# Redesigning a minibinder against HypA

The binder covers a β-strand, part of a nearby helix and adjoining loops on the hydrogenase maturation factor HypA from a Verrucomicrobiota bacterium. This surface mixes nonpolar side chains with charged ones, many of them acidic. Every structure and every verdict on binding here is computed rather than measured.

Target sequence: MILHEFSIAQTIVQAVLAELKKVQPSRLVRARIVAGGLHQLVSANLTFAYKVLTKETPAAGSFLSIRRVPITAECRQCHWRGKIRGALFACGRCKSGDIEITGGRELYLDSIEVEQGDPS

Starting binder, 65 residues: QEADLPEEVRERLEEAVRRKRIRYAMFIHRGRTYAIRRRRDPDTGEDYYVLYDGDREVAARPIPQ

Folding the sequences together gives this model.
């Protein structure tokens, strides 16, 4: 099911279009988001939703790129710091469940680029 | 002040000068929003890039021929 990605894509597209209002006329070339692993985004679903939602806008035909940020944690028992992989939220060293999530919640429009006008 | 700019932000401005294709770019660095805009000097007709930190102009570069 891609409802999650469509909701996120709607928010992204709103942010992109708000930036494009600052530059007119505009032809968006690229937008990049930063997305943390806790959002569990499927890239193909998000890219599809983005393409659909931008179709009749100044962002049509632009590339959406996704910089992924891993889920990271710090162990409160042994002070290990590292990445959490899969569904098991435990220390990679001592296997304790007493961990603090330190990264992976990020979700924002990181950059856009608009080029000189397109010759038609 | 330009000397106080993070190195990554300064490099983004230098990249825009090398590529010359950018009319507008926005990017985030350490929670701050920067923008690069292409502008033309009305007296000379020369193009240049202006770097903004939010709304404040913090650097500019001429675009070589």
């Amino acid at each position: 099911m891609i409802l999650h990605e469509f909701s996120i894509a709607q928010t992204i597209v709103q942010a992109v279009l708000a930036e494009l209002k600052k530059v007119q006329p505009s032809r968006l070339v690229r937008a990049r988001i930063v997305a943390g692993g806790l959002h569990q985004l499927v890239s193909a679903n998000l890219t599809f939703a983005y393409k659909v939602l931008t179709k009749e806008t100044p962002a049509a035909g632009s590339f959406l790129s996704i910089r992924r940020v891993p889920i990271t944690a710090e162990c409160r028992q042994c002070h290990w710091r590292g990445k959490i992989r899969g569904a098991l939220f435990a220390c990679g060293r001592c296997k304790s469940g007493d961990i603090e999530i330190t990264g992976g919640r990020e979700l924002y429009l990181d950059s856009i680029e608009v080029e000189q006008g397109d010759p038609s | 002040q330009e000397a106080d700019l993070p190195e990554e932000v300064r490099e983004r401005l230098e990249e825009a000068v090398r590529r010359k294709r950018i009319r507008y770019a926005m990017f985030i660095h350490r929670g701050r929003t920067y923008a690069i805009r292409r502008r033309r000097d009305p007296d000379t007709g020369e193009d240049y890039y202006v770097l903004y930190d939010g709304d404040r102009e913090v650097a500019a570069r001429p675009i070589p021929q």

The binder's first strand pairs with the target's strand through backbone hydrogen bonds. Each round makes one or more replacements in the incumbent, the best design so far, and compares the variant with it.

## Round 1: M26K

Which better describes the M26K variant: a stronger binder than the incumbent, or a weaker one?

Prediction: A much weaker one. Binder Met26, on the first strand, lies against target Glu19, Leu109 and Ser111, and its backbone pairs with Ile112. With lysine, no reliable complex emerges. Despite the nearby glutamate, a charge is probably costly in this partly nonpolar spot.

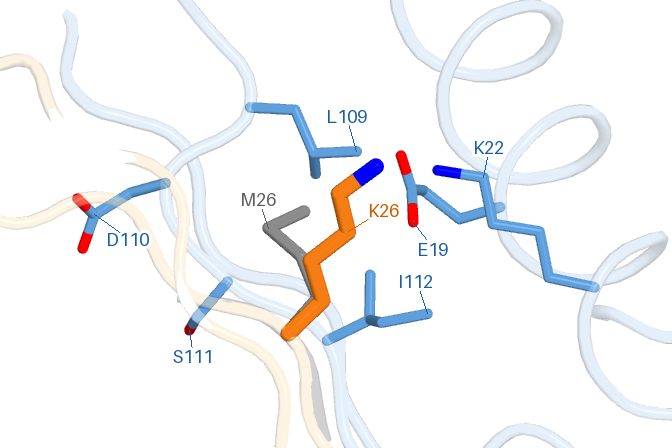
M26K overlaid on the incumbent's pose near target Glu19, Leu109 and Ser111, with the old side chain gray, the new one orange and target residues blue. Each close-up shows one of several predicted models, with close polar atoms joined by dashes; some don't hold up in repeat predictions, and the text doesn't count them.

## Round 2: I28Y

Is the I28Y variant worse at binding than the incumbent?

Prediction: Yes, far worse. Binder Ile28, farther along the strand, rests against target Tyr108 and makes a backbone hydrogen bond with Asp110. The variant has no dependable placement on the target; perhaps a broad, rigid ring fits poorly beside Tyr108.

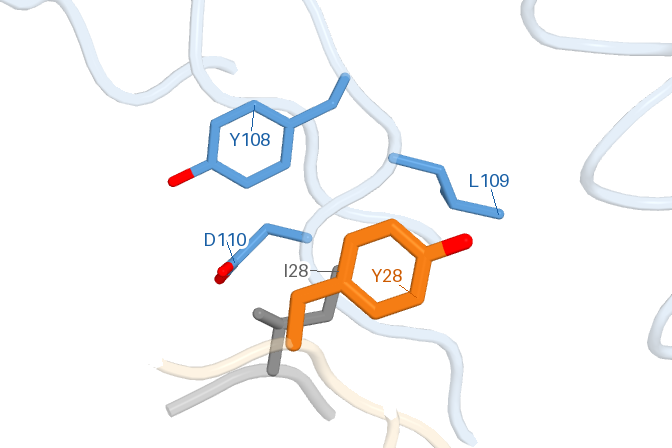
I28Y beside target Tyr108, Leu109 and Asp110.

## Round 3: A25V and M26F

Does binding go up, go down or stay flat after A25V and M26F?

Prediction: Down. Binder Val25, like alanine, only grazes target Ile112 and Glu113. Phe26 keeps methionine's contacts and adds side-chain contact with Ile112. The contacts do not explain the decline, and either replacement could be responsible.

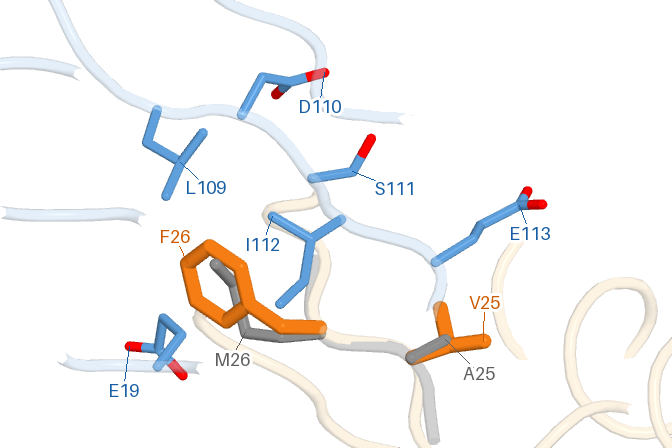
A25V and M26F with target Glu19, Leu109, Ile112 and Glu113.

## Round 4: Y24R and A25I

Is the variant with Y24R and A25I expected to keep, gain or lose binding?

Prediction: Likely to lose a great deal. Binder Tyr24 hydrogen-bonds to target Glu19 and nestles among Val23, Ile112 and Val114. Arginine brings charge to that nonpolar patch, while isoleucine enlarges the lightly engaged position 25. No convincing complex forms, and the two effects cannot be separated.

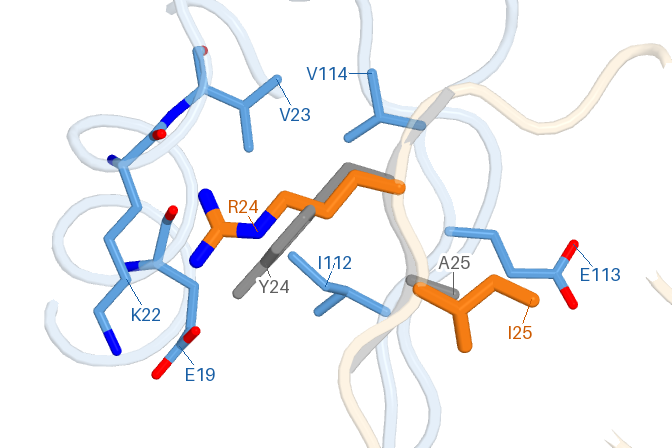
Y24R and A25I overlaid on the incumbent's pose near target Glu19, Val23, Ile112 and Val114.

## Round 5: I28R

Does I28R make a stronger binder than the incumbent, or a weaker one?

Prediction: A stronger one. Binder Arg28 keeps the contact with target Tyr108 and the backbone bond to Asp110, and now also leans against Asp110. A flexible, positive side chain may suit this acidic neighbor, although no salt bridge appears.

Elsewhere, binder Arg12 is no longer close to the like-charged target Arg32, binder Arg19 loses its salt bridge to Glu113, and binder Arg23 stops resting against Val114. I28R carries forward.

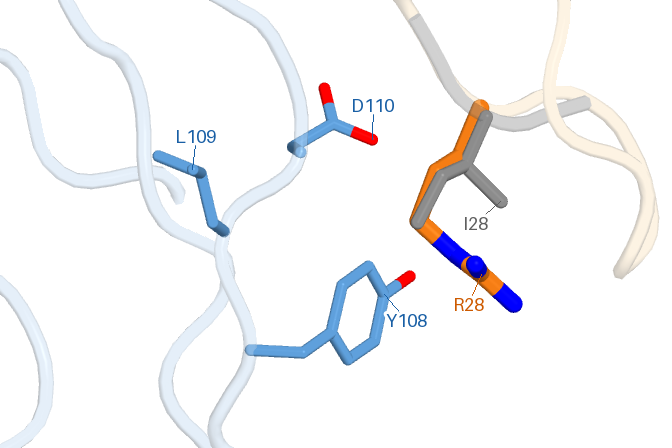
I28R beside target Tyr108, Leu109 and Asp110.

## Round 6: Y24D and F27V

Is the variant with Y24D and F27V worse at binding than the incumbent?

Prediction: Yes, much worse. The complex cannot be modelled with confidence. Aspartate would put a short, negative side chain near target Glu19 and leave the nonpolar patch uncovered. Valine also removes the binder's Phe27 ring, which meets target Ser111 in the starting design, so both may contribute.

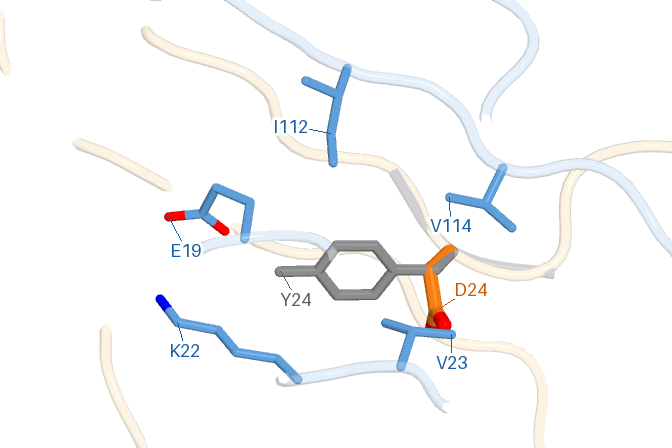
Y24D overlaid on the incumbent's pose near target Glu19, Val23, Ile112 and Val114.

## Round 7: R23V and Y24M

Up, down or flat: where does binding go after R23V and Y24M?

Prediction: Sharply down. Binder Val23 gives up arginine's hydrogen bond to the backbone of target Pro25 but lies against Val114, Glu115 and Gln116. Binder Met24 still covers the nonpolar patch, yet lacks the hydroxyl that bonds to Glu19, suggesting that nonpolar contact alone is insufficient there.

Binder Arg19 regains its bridge to Glu113, but binder Arg21, Met26 and Arg37 lose links to target Gln116, Ser111 and Lys22, respectively.

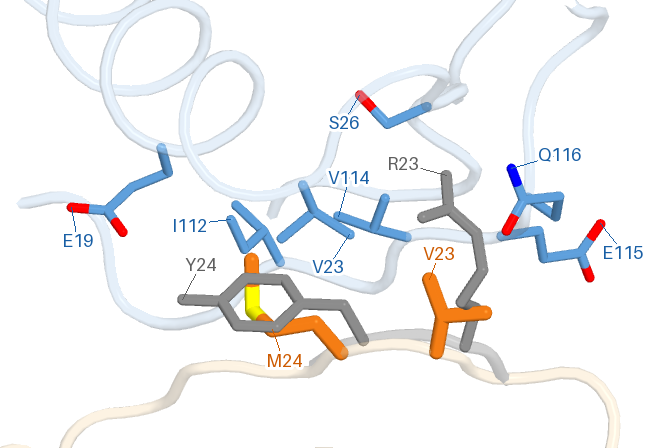
R23V and Y24M with target Glu19, Val23, Val114 and Gln116.

## Round 8: R21K and R23F

Should the variant with R21K and R23F keep, gain or lose binding?

Prediction: Likely to lose it. Binder Arg21, in the loop before the strand, has a salt bridge to target Glu115 and a backbone bond to Gln116; lysine merely touches Glu115. Phe23 meets target Val23, Glu115 and Gln116 but drops the Pro25 bond. New bridges from binder Arg19 to Glu113 and Glu115 apparently do not compensate.

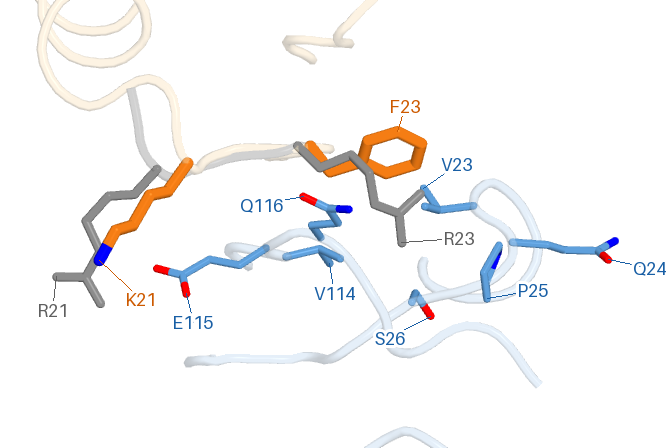
R21K and R23F with target Val23, Pro25, Glu115 and Gln116.

## Round 9: R23Y and A25R

With R23Y and A25R, is the binder stronger or weaker than the incumbent?

Prediction: Much weaker. Binder Tyr23 trades the bond to target Pro25 for contact with Val114 and Glu115. Arg25 forms a salt bridge with Glu113, and binder Arg19 bridges to Glu113 and Glu115 while nearing target Arg30. Crowded positive charge might hurt, but the contacts do not clearly explain so large a loss.

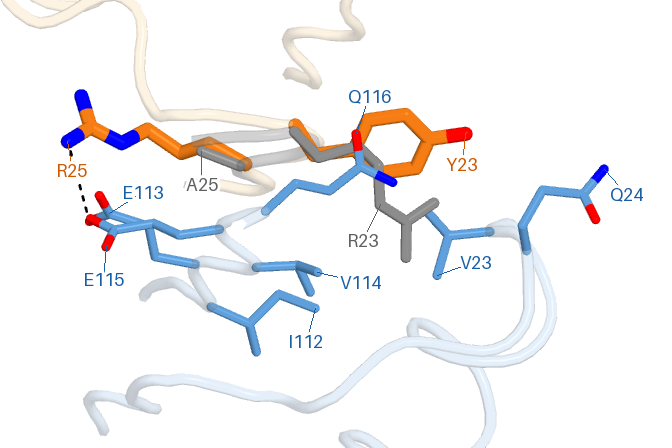
R23Y and A25R with target Glu113, Val114, Glu115 and Gln116.

## Round 10: M26I

Does the M26I variant bind worse than the incumbent?

Prediction: Yes, far worse. No trustworthy binding arrangement appears, although isoleucine is nonpolar and generally suits strands. Together with the lysine and phenylalanine variants, this suggests that the space by target Glu19, Leu109 and Ser111 favors methionine's uncharged, flexible, unbranched chain.

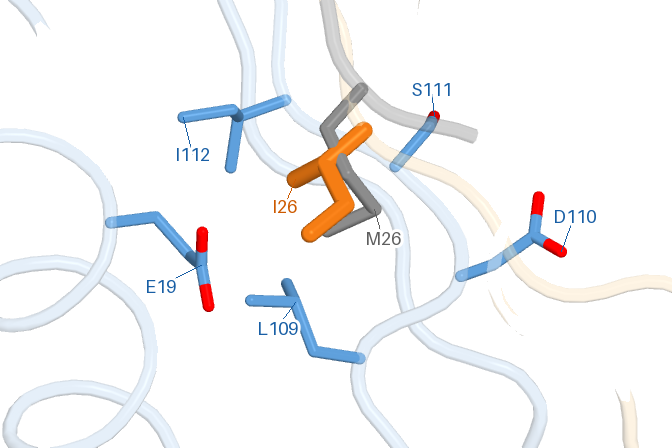
M26I with target Glu19, Leu109, Ser111 and Ile112.

## Round 11: R23L and Y24H

After R23L and Y24H, is binding up, down or flat?

Prediction: Far down. The variant's position on the target is uncertain. Leucine cannot make arginine's side-chain bond to target Pro25. Histidine, shorter and more polar than tyrosine, may be unable both to reach Glu19 and to cover the nonpolar patch.

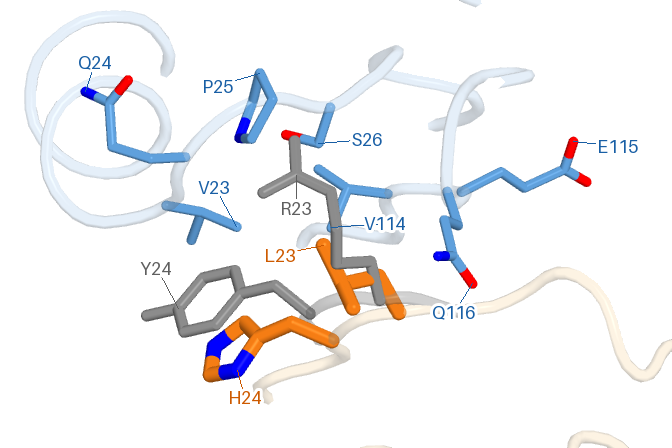
R23L and Y24H with target Val23, Pro25, Val114 and Gln116.

## Round 12: R23V and A25L

Is the variant with R23V and A25L likely to keep, gain or lose binding?

Prediction: Likely to gain it. Binder Val23 loses the bond to target Pro25 but keeps the backbone pairing with Val114 and contacts Glu115 and Gln116. Leu25 settles against Glu113, which alanine hardly reaches. Binder Arg19 gains bridges to Glu113 and Glu115, while binder Arg38 loses contact with Gln116.

Both replacements carry forward and share the credit. Since R23V also appears in round 7, that loss more likely stems from Y24M.

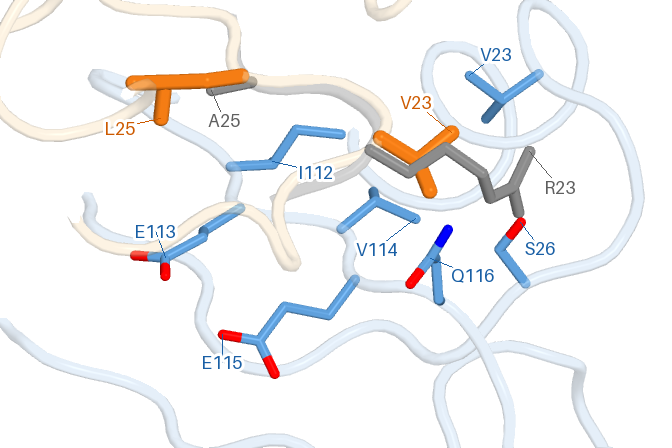
R23V and A25L with target Glu113, Val114, Glu115 and Gln116.

## Round 13: R19Q and L25E

Which describes the variant with R19Q and L25E: stronger than the incumbent, or weaker?

Prediction: Weaker. In the binder's first helix, Gln19 loses the bridges to target Glu113 and Glu115 and makes no lasting contact. Glu25 still touches Glu113, but sets one negative charge against another. Both replacements plausibly spoil the charge match with this acidic stretch.

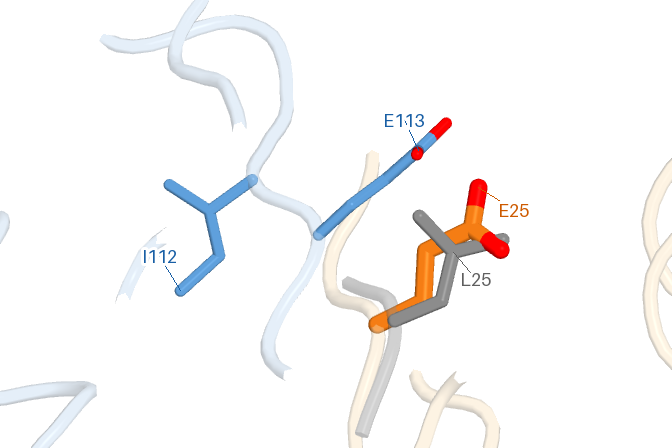
L25E beside target Ile112 and Glu113.

## Round 14: R19K and R28I

Is the variant with R19K and R28I a worse binder than the incumbent?

Prediction: No, it is better. Binder Lys19 keeps the bridge to target Glu113, loses the one to Glu115 and sits near Arg30. The restored Ile28 keeps the Tyr108 contact and the backbone bond to Asp110, but no longer leans on that residue. Binder Phe27 regains contact with Ser111, and binder Arg12 again nears target Arg32.

These mixed changes do not explain the gain, and neither replacement is tested alone. Both carry forward.

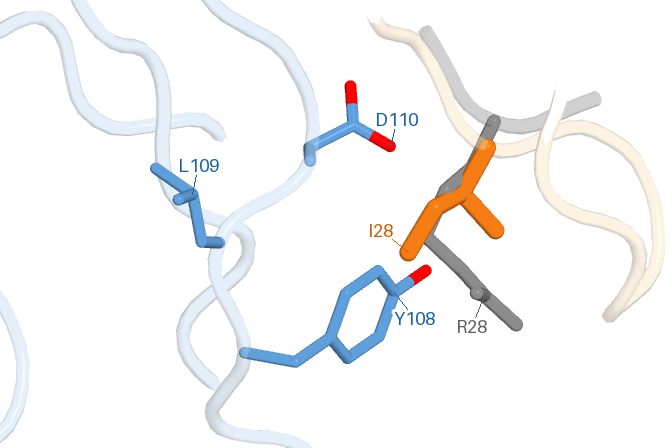
R28I beside target Tyr108, Leu109 and Asp110.

## Round 15: R37Q and R38H

Does binding rise, fall or stay flat after R37Q and R38H?

Prediction: It falls. On the binder's second strand, Arg37 hydrogen-bonds to the backbone of target Lys22, which the shorter glutamine only brushes. His38 loses arginine's faint contact with Gln116. The missing hydrogen bond is a plausible cause, though it is not isolated.

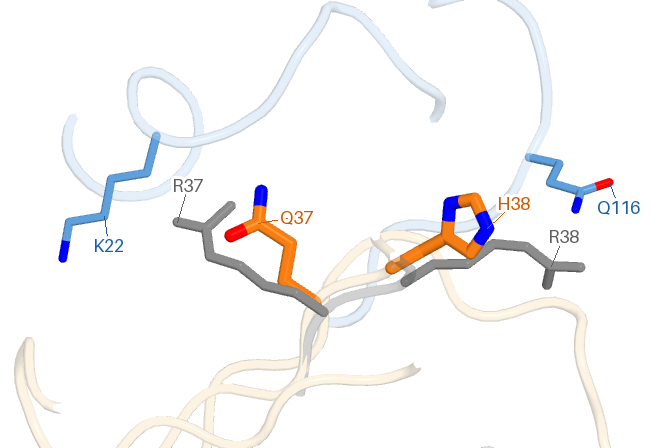
R37Q and R38H with target Lys22 and Gln116.

## Round 16: Y24S and R37M

Would the variant with Y24S and R37M be expected to keep, gain or lose binding?

Prediction: Likely to lose much of it. No well-defined complex results. Serine has a hydroxyl but is probably too short to reach target Glu19 or cover the nonpolar patch. Methionine cannot donate arginine's hydrogen bond to the backbone of target Lys22.

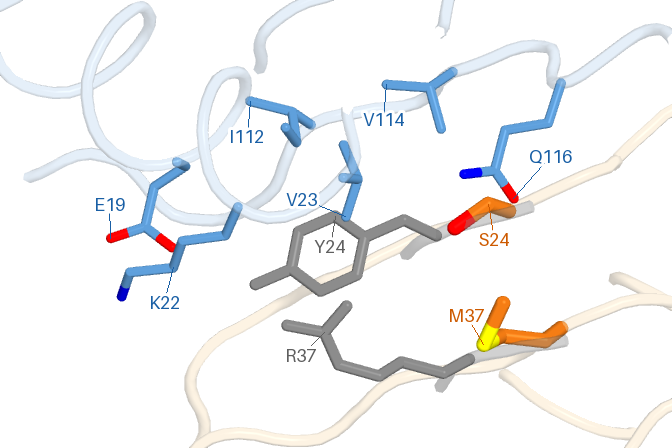
Y24S and R37M with target Glu19, Lys22, Val23 and Val114.

## What this target wants from a binder

The best design comes from round 14 and differs from the start by R19K, R23V and A25L. Its interface is modelled with confidence, and it is predicted to bind far better than the starting design.

Final binder: QEADLPEEVRERLEEAVRKKRIVYLMFIHRGRTYAIRRRRDPDTGEDYYVLYDGDREVAARPIPQ

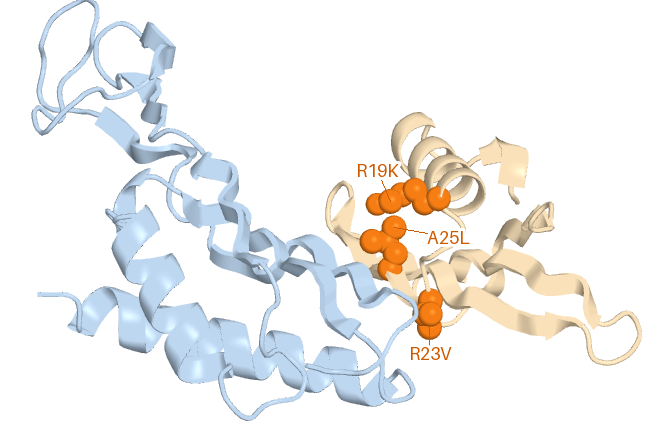
The final complex, with the target pale blue, the binder pale orange and side chains that differ from the start as orange spheres.

The predictions favor a binder strand paired with target Asp110, Ile112 and Val114, with Tyr24 and Met26 as its likely anchors. Position 24 appears to need a ring for the nonpolar patch and a hydroxyl that reaches Glu19. Every variant lacking Tyr24 fares far worse, although each has a second replacement. Position 26 favors methionine's slender, uncharged chain.

Around these anchors, the predictions favor binder Val23 together with Leu25, and either isoleucine or arginine at 28, depending on the rest of the design. They also favor positive side chains on the flanks: lysine or arginine at 19 for target Glu113, Arg21 for Glu115, and Arg37 for the backbone of Lys22.

They argue against replacing Tyr24, against lysine or isoleucine at 26, and against tyrosine at 28. On the weaker evidence of paired replacements, they also discourage aromatic rings at 23, either charge at 25, and removing the flanking positive charges.